The target is an Fe-S cluster protein from Candidatus Magasanikbacteria, with the sequence: MNMYQEELLDHYWHPKNRGNTHDASFSATEHNPLCGDTLTITARVEHDILADIKFNGNGCAISQAAADLLTESLAGKTIQNAGMFSPDAMRTLLNVPISGAREKCALLALTAFQKGLNDYAHN

The starting design is a 67-residue minibinder, with the sequence: PPSPEEESERLRREFRRLMARLEALGLPVGEAAAELARAGELTREEREMLRAVGEIMGDPDVIRAVQ

Predicted starting complex, target first:
């Protein structure tokens, strides 16, 4: 195991942001029908800043570790900056090779977040 | 009940012990996992640990060995 793989296992075993956001401004759920993974992002926006962001759901180690890493990175950002977070940024943040079917697992949290933020911005 | 920090440290110790057992077999990790699984020498917790390892490493042989 290299240092980056051990870091991902830490996010899987000891997530910092697993749970549900109190008084959430938006909530979104994404489902990966190929493996049955389901992930929900809840977030609270205060003065255009992500004051809190949590994830919950069931999934493979990649999807859960990616969700914890993503929510850790997004917390405290403005919704404008957080909205610019890309799949390439997610791949960089993971810092391990992702290919094939694993890519959908790795991006599940980002997809849920972008969906929730888009709905929030248009309501 | 143990704190989240105490549980984290316990899991790390058990993980290091498991990886040392696999390395002692001198086989690729997926094959070593399969040998221990066939021998009935993996606990449920150890199987769950190896599944996470296989998923993080992208190693289907490890995942298959502990199904």
């Amino acid at each position: 195991m290299n240092m980056y793989q051990e870091e991902l296992l830490d996010h899987y075993w000891h997530p910092k942001n697993r749970g549900n956001t109190h008084d959430a401004s938006f909530s979104a759920t994404e489902h990966n029908p190929l493996c049955g993974d389901t992930l929900t992002i809840t977030a609270r926006v205060e003065h255009d800043i992500l004051a809190d962001i949590k994830f919950n759901g069931n999934g493979c180690a990649i999807s859960q570790a990616a969700a914890d890493l993503l929510t850790e990175s997004l917390a405290g950002k403005t919704i404008q900056n957080a909205g610019m977070f890309s799949p390439d940024a997610m791949r960089t943040l993971l810092n391990v090779p992702i290919s094939g079917a694993r890519e959908k697992c790795a991006l599940l949290a980002l997809t849920a977040f972008q969906k929730g933020l888009n709905d929030y911005a248009h309501n | 009940p143990p704190s989240p920090e105490e549980e984290s440290e316990r899991l790390r110790r058990e993980f290091r012990r498991l990886m040392a057992r696999l390395e002692a077999l001198g086989l690729p990790v997926g094959e070593a996992a399969a040998e221990l699984a066939r021998a009935g020498e993996l606990t449920r917790e150890e199987r769950e640990m190896l599944r996470a390892v296989g998923e993080i490493m992208g190693d289907p042989d490890v995942i298959r060995a502990v199904q």

The site is largely helical. One stretch of the target supplies Glu6, Leu8, Leu9, Asp10, Tyr12 and Trp13, flanked by the loop residues Gln5 and His14, and is joined by Cys60, Ala61, Ile62, Ala65, Val96 and Arg102. The binder meets this surface with helices 1 and 3. Each step edits the working design, meaning the best variant so far, and is compared with it. All structures are computed predictions, and all outcomes come from assessing their interfaces rather than from measurement.

The first step, I56Y in helix 3, ranks far lower than the start. The binder's Ile56 lies among target Gln5, Leu8, Leu9, Ala61 and Ile62, with its backbone hydrogen-bonded to Arg102. The tyrosine variant cannot be placed reliably on the target, so its contacts are unknown, but the ring is plausibly too large for this mostly aliphatic pocket.

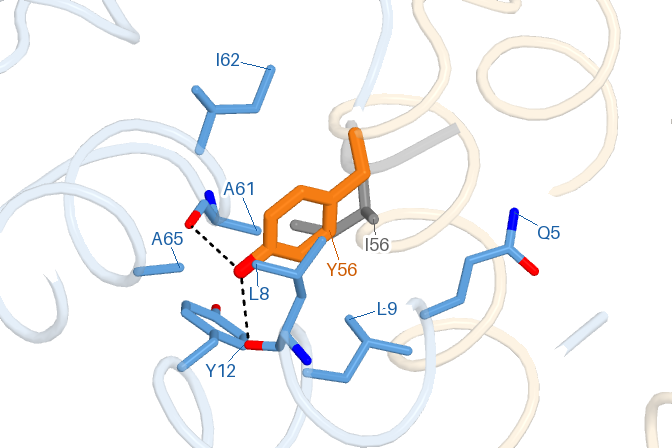
I56Y, with the old side chain in gray, the new one in orange, and target Gln5, Leu8, Leu9, Tyr12, Ala61, Ile62 and Ala65 in blue. The close-ups each come from a single predicted structure, whose polar contacts are dashed; the text counts only contacts that most of the models share.

S8R, in helix 1, leaves the ranking essentially unchanged. The serine rests against target His14, and the arginine keeps that contact while also reaching Asp10. The opposite charges form no salt bridge in the model, and the working design retains serine.

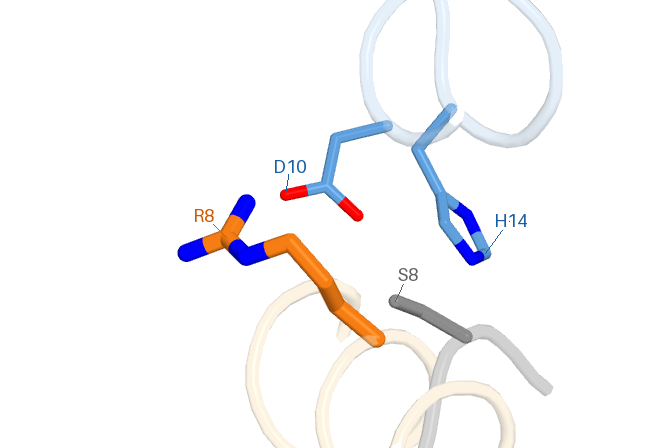
S8R beside target Asp10 and His14.

One turn along the helix, R12M is predicted to stabilize the complex. The arginine's salt bridge with target Asp10 gives way to contact between methionine and target Trp13, while the binder's Ser8 gains a hydrogen bond to Asp10. A flexible, nonpolar side chain suits an indole ring, and the exchange may pay because the aspartate still has a polar partner. Met12 enters the working design.

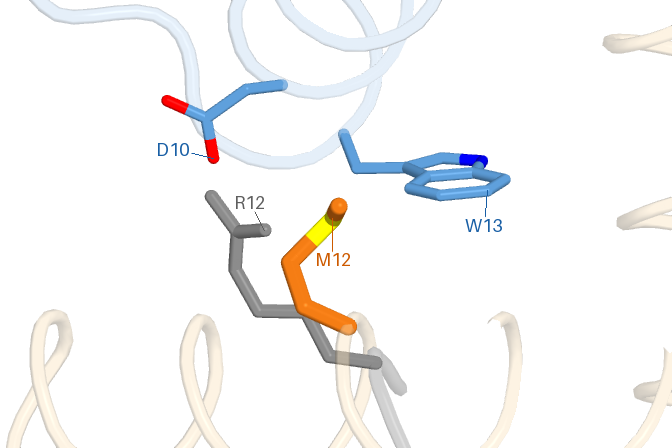
R12M with target Asp10 and Trp13.

E55R, in helix 3, ranks lower and is set aside. The glutamate lies against target Cys60 and Ala61 and hydrogen-bonds to the Ala61 backbone, whereas arginine keeps only the bond from its own backbone to target Arg102. Contacts around target Met1, Gln5 and Glu6 also shift. The likely cost is that arginine cannot replace a carboxylate as the acceptor for a backbone NH.

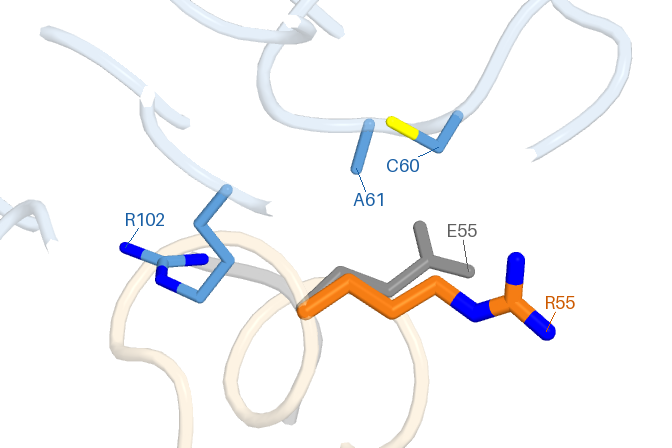
E55R with target Cys60, Ala61 and Arg102.

With P4A, near the start of helix 1, the design ranks about level. Proline only grazes target His14 and alanine makes no persistent contact, so little is at stake at the interface. The proline stays.

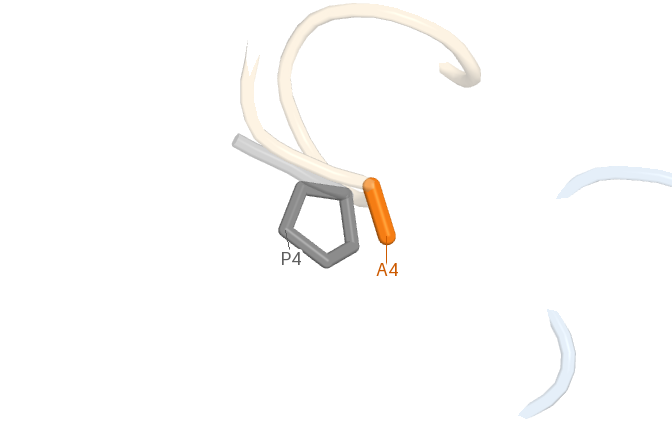
P4A, with the old binder laid onto the new pose and no target residue near enough to draw.

The next step applies I56Y to the design that now carries Met12, and it is predicted to destabilize the complex severely. Isoleucine still occupies the pocket around target Leu8, Leu9, Ala61 and Ile62, and tyrosine again yields no trustworthy bound arrangement. The change in helix 1 evidently does not make this edit tolerable.

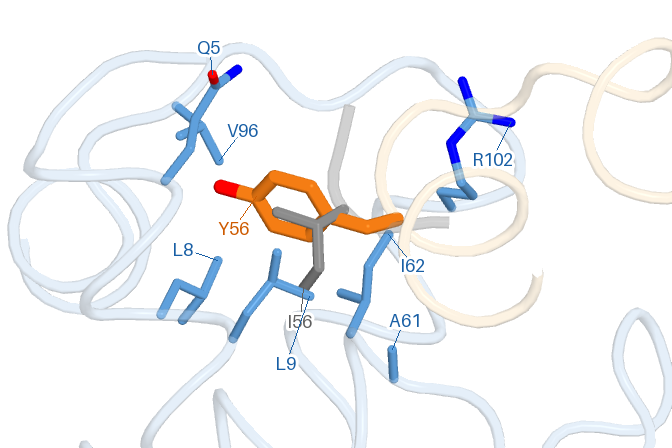
I56Y among target Gln5, Leu8, Leu9, Ala61, Ile62, Val96 and Arg102.

E7Y, in helix 1, makes no appreciable difference to the ranking and is not kept. The glutamate leans on target His14, while the tyrosine merely brushes Trp13, and the binder's Val53 loses contact with target Leu9. The two rings seem to meet too lightly to add anything.

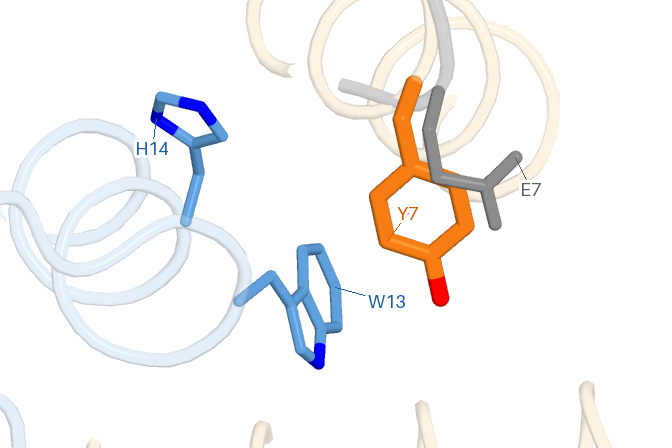
E7Y near target Trp13 and His14.

V53Y, in helix 3, ranks far higher and is carried forward. Valine contacts target Met1 and Leu9, yet tyrosine makes only glancing contact with Gln5 and Leu9. Elsewhere, binder Met12 gains target Asp10 and binder Met57 gains Gln5, while binder Phe15 and Ile56 lose target Glu6 and Ile62, respectively. The larger residue may subtly reseat the binder, but these contacts do not explain so large a gain.

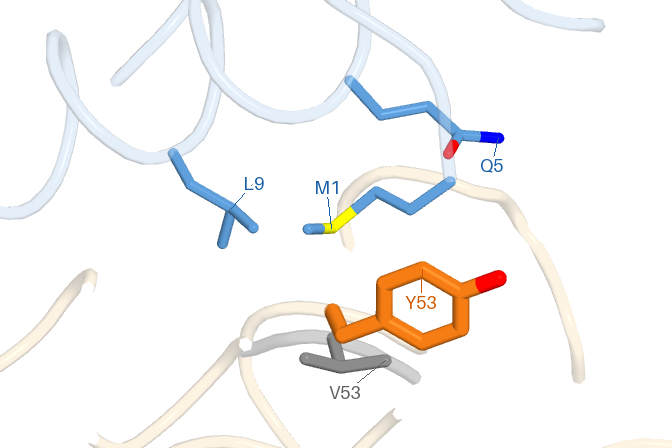
V53Y with target Met1, Gln5 and Leu9.

Back in helix 1, M12N is predicted to destabilize the complex strongly. Methionine now spans target Glu6, Asp10 and Trp13, all of which the shorter, polar asparagine scarcely reaches. New contacts from binder Glu7 to target His14 and from binder Arg16 to target Glu6 do not compensate. The position appears to need length, nonpolar surface or both, and methionine remains.

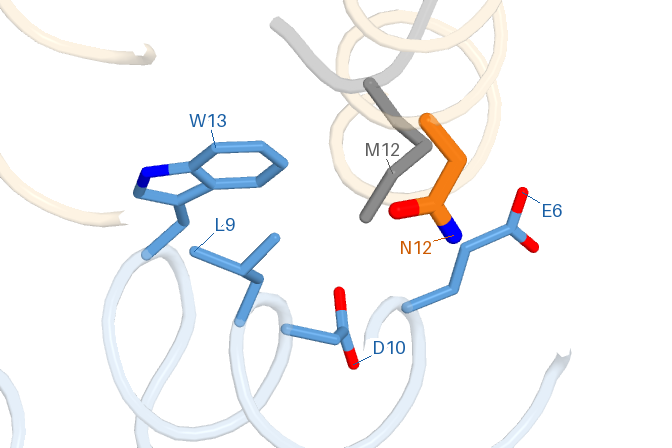
M12N facing target Glu6, Leu9, Asp10 and Trp13.

At the neighbouring position, L11H ranks on a par with the working design. Histidine preserves leucine's contact with target Trp13 and adds His14. Other contacts appear, including binder Ala52 with target Trp13 and binder Ile56 with target Ile62, while binder Glu55 parts from target Cys60. Touching more of the target brings no advantage here, and the edit is dropped.

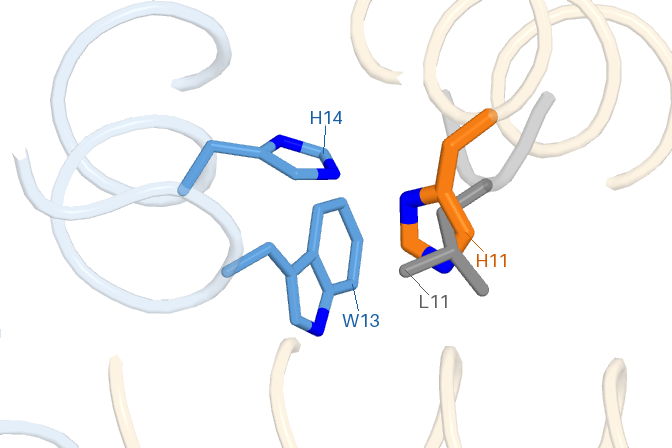
L11H beside target Trp13 and His14.

P4S is neutral in the ranking. The helix 1 proline sits against target His14 in the current model, and serine loosens that contact. As with alanine, the result suggests that this position contributes little, and the working design is unchanged.

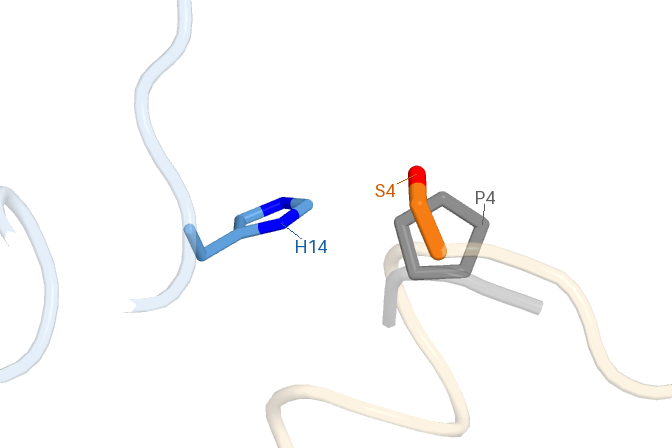
P4S near target His14.

In helix 3, I56F ranks far lower. Isoleucine nestles against target Leu8, Leu9 and Ala61, whereas the phenylalanine variant has no dependable predicted placement. Because phenylalanine lacks tyrosine's hydroxyl and also fares badly, aromatic bulk or shape is a likelier obstacle than polarity. Isoleucine is retained.

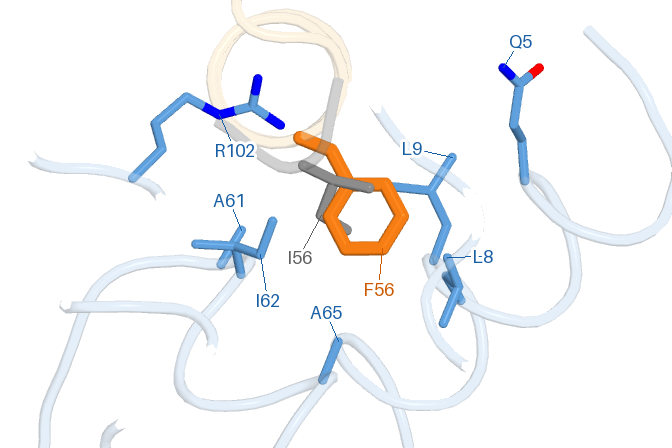
I56F among target Gln5, Leu8, Leu9, Ala61, Ile62, Ala65 and Arg102.

M12Q is predicted to destabilize the complex and is not adopted. Glutamine offers a hydrogen bond from helix 1 to target Asp10, but surrenders methionine's close fit across Glu6, Asp10 and Trp13. The penalty is smaller than with asparagine, perhaps because glutamine has nearly the reach of methionine. Taken with the original arginine, this suggests that nonpolar contact with Trp13 is worth more here than a polar bond to Asp10.

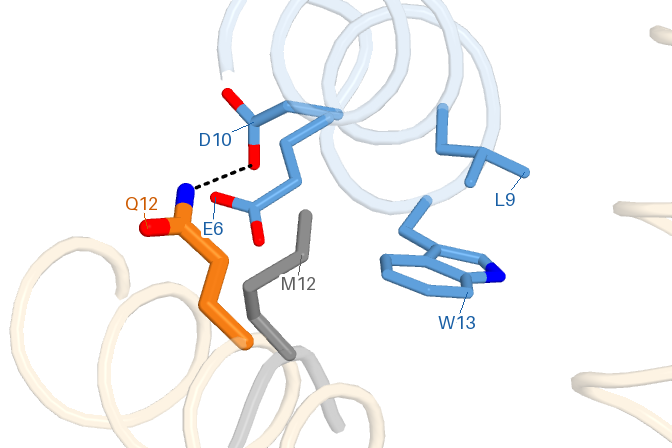
M12Q with target Glu6, Leu9, Asp10 and Trp13.

The ranking holds steady with L11E. This helix 1 position trades contact with target Trp13 for a hydrogen bond to His14. Binder Ala52 and Ile56 again pick up target Trp13 and Ile62, and binder Met12 loses target Asp10. The gains and losses may cancel, and leucine stays in place.

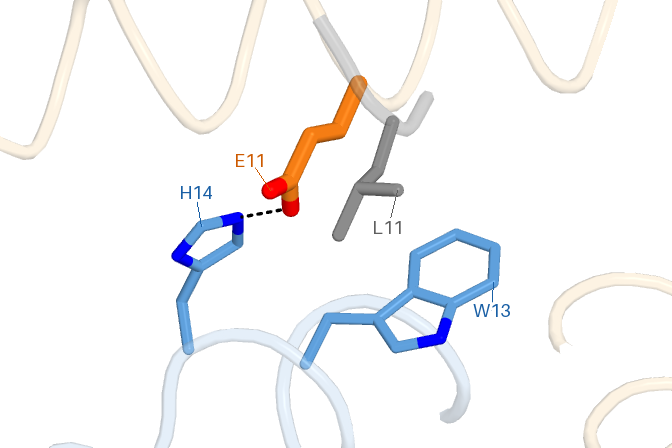
L11E with target Trp13 and His14.

At the same position, L11R ranks higher and joins the working design. Arginine lies against target Trp13, as leucine does. Binder Ala52 gains that tryptophan too, and binder Ile56 exchanges target Leu9 for Ile62, but the same gains accompany histidine and glutamate without benefit. A cation–π attraction between arginine and the indole could account for the difference, although the contacts alone do not establish it.

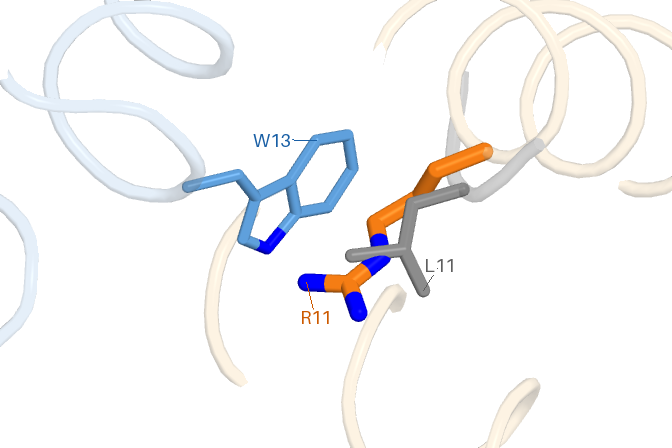
L11R beside target Trp13.

A52Q, in helix 3, is predicted to destabilize the complex greatly, so alanine is kept. Its methyl group fits against target Tyr12 and Trp13. Glutamine still contacts Tyr12 and hydrogen-bonds to Trp13, but its neighbours shift: binder Glu55 loses target Cys60 and the hydrogen bond to the Ala61 backbone, binder Ile56 leaves target Ile62 for Leu9 and Tyr12, and binder Met57 reaches target Val96. The longer side chain probably displaces helix 3, at a cost that its new hydrogen bond cannot repay.

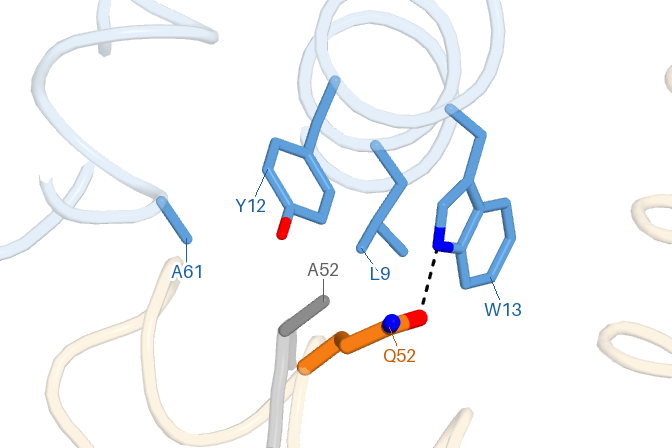
A52Q with target Leu9, Tyr12, Trp13 and Ala61.

The best design of the series carries L11R+R12M+V53Y, ranks far higher than the start and has a confidently predicted interface. Its sequence is: PPSPEEESERRMREFRRLMARLEALGLPVGEAAAELARAGELTREEREMLRAYGEIMGDPDVIRAVQ

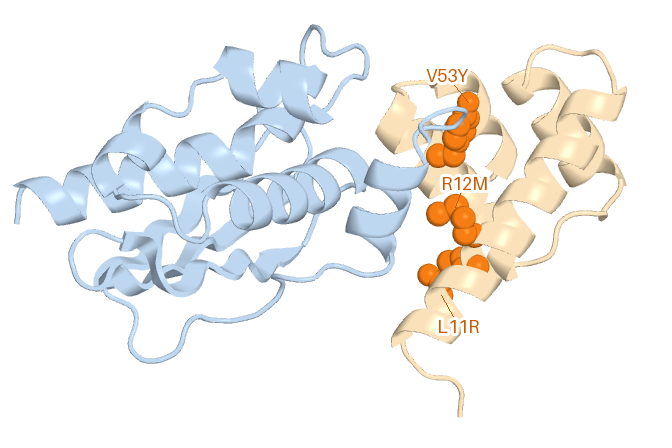
The whole final complex, with the target in pale blue, the binder in pale orange and the side chains that differ from the start as orange spheres.

Against this target, the predictions favor a binder that surrounds Trp13, here using its own Arg11, Met12, Phe15, Met49 and Ala52, although Phe15 and Met49 are never varied. In helix 1, position 12 does best with a long, nonpolar side chain, and arginine, asparagine and glutamine all rank below methionine. Position 11 tolerates several chemistries but prefers arginine. Polar contacts border this patch, with binder Ser8 hydrogen-bonded to target Asp10 and binder Arg16 in a salt bridge with target Glu6. The edits tried at binder positions 4, 7 and 8, near target His14, make little difference.

In helix 3, the predictions favor a small residue at 52, a hydrogen-bond acceptor such as glutamate at 55 for the target's Ala61 backbone, and a branched aliphatic residue at 56 for the pocket of target Leu8, Ala61 and Ile62. The backbones of binder residues 55 and 56 also engage target Arg102. Tyrosine is strongly preferred to valine at 53, for reasons the contacts leave open. The edits to avoid in this helix are an aromatic ring at 56, arginine at 55 and a side chain as large as glutamine at 52, even when it offers a new hydrogen bond.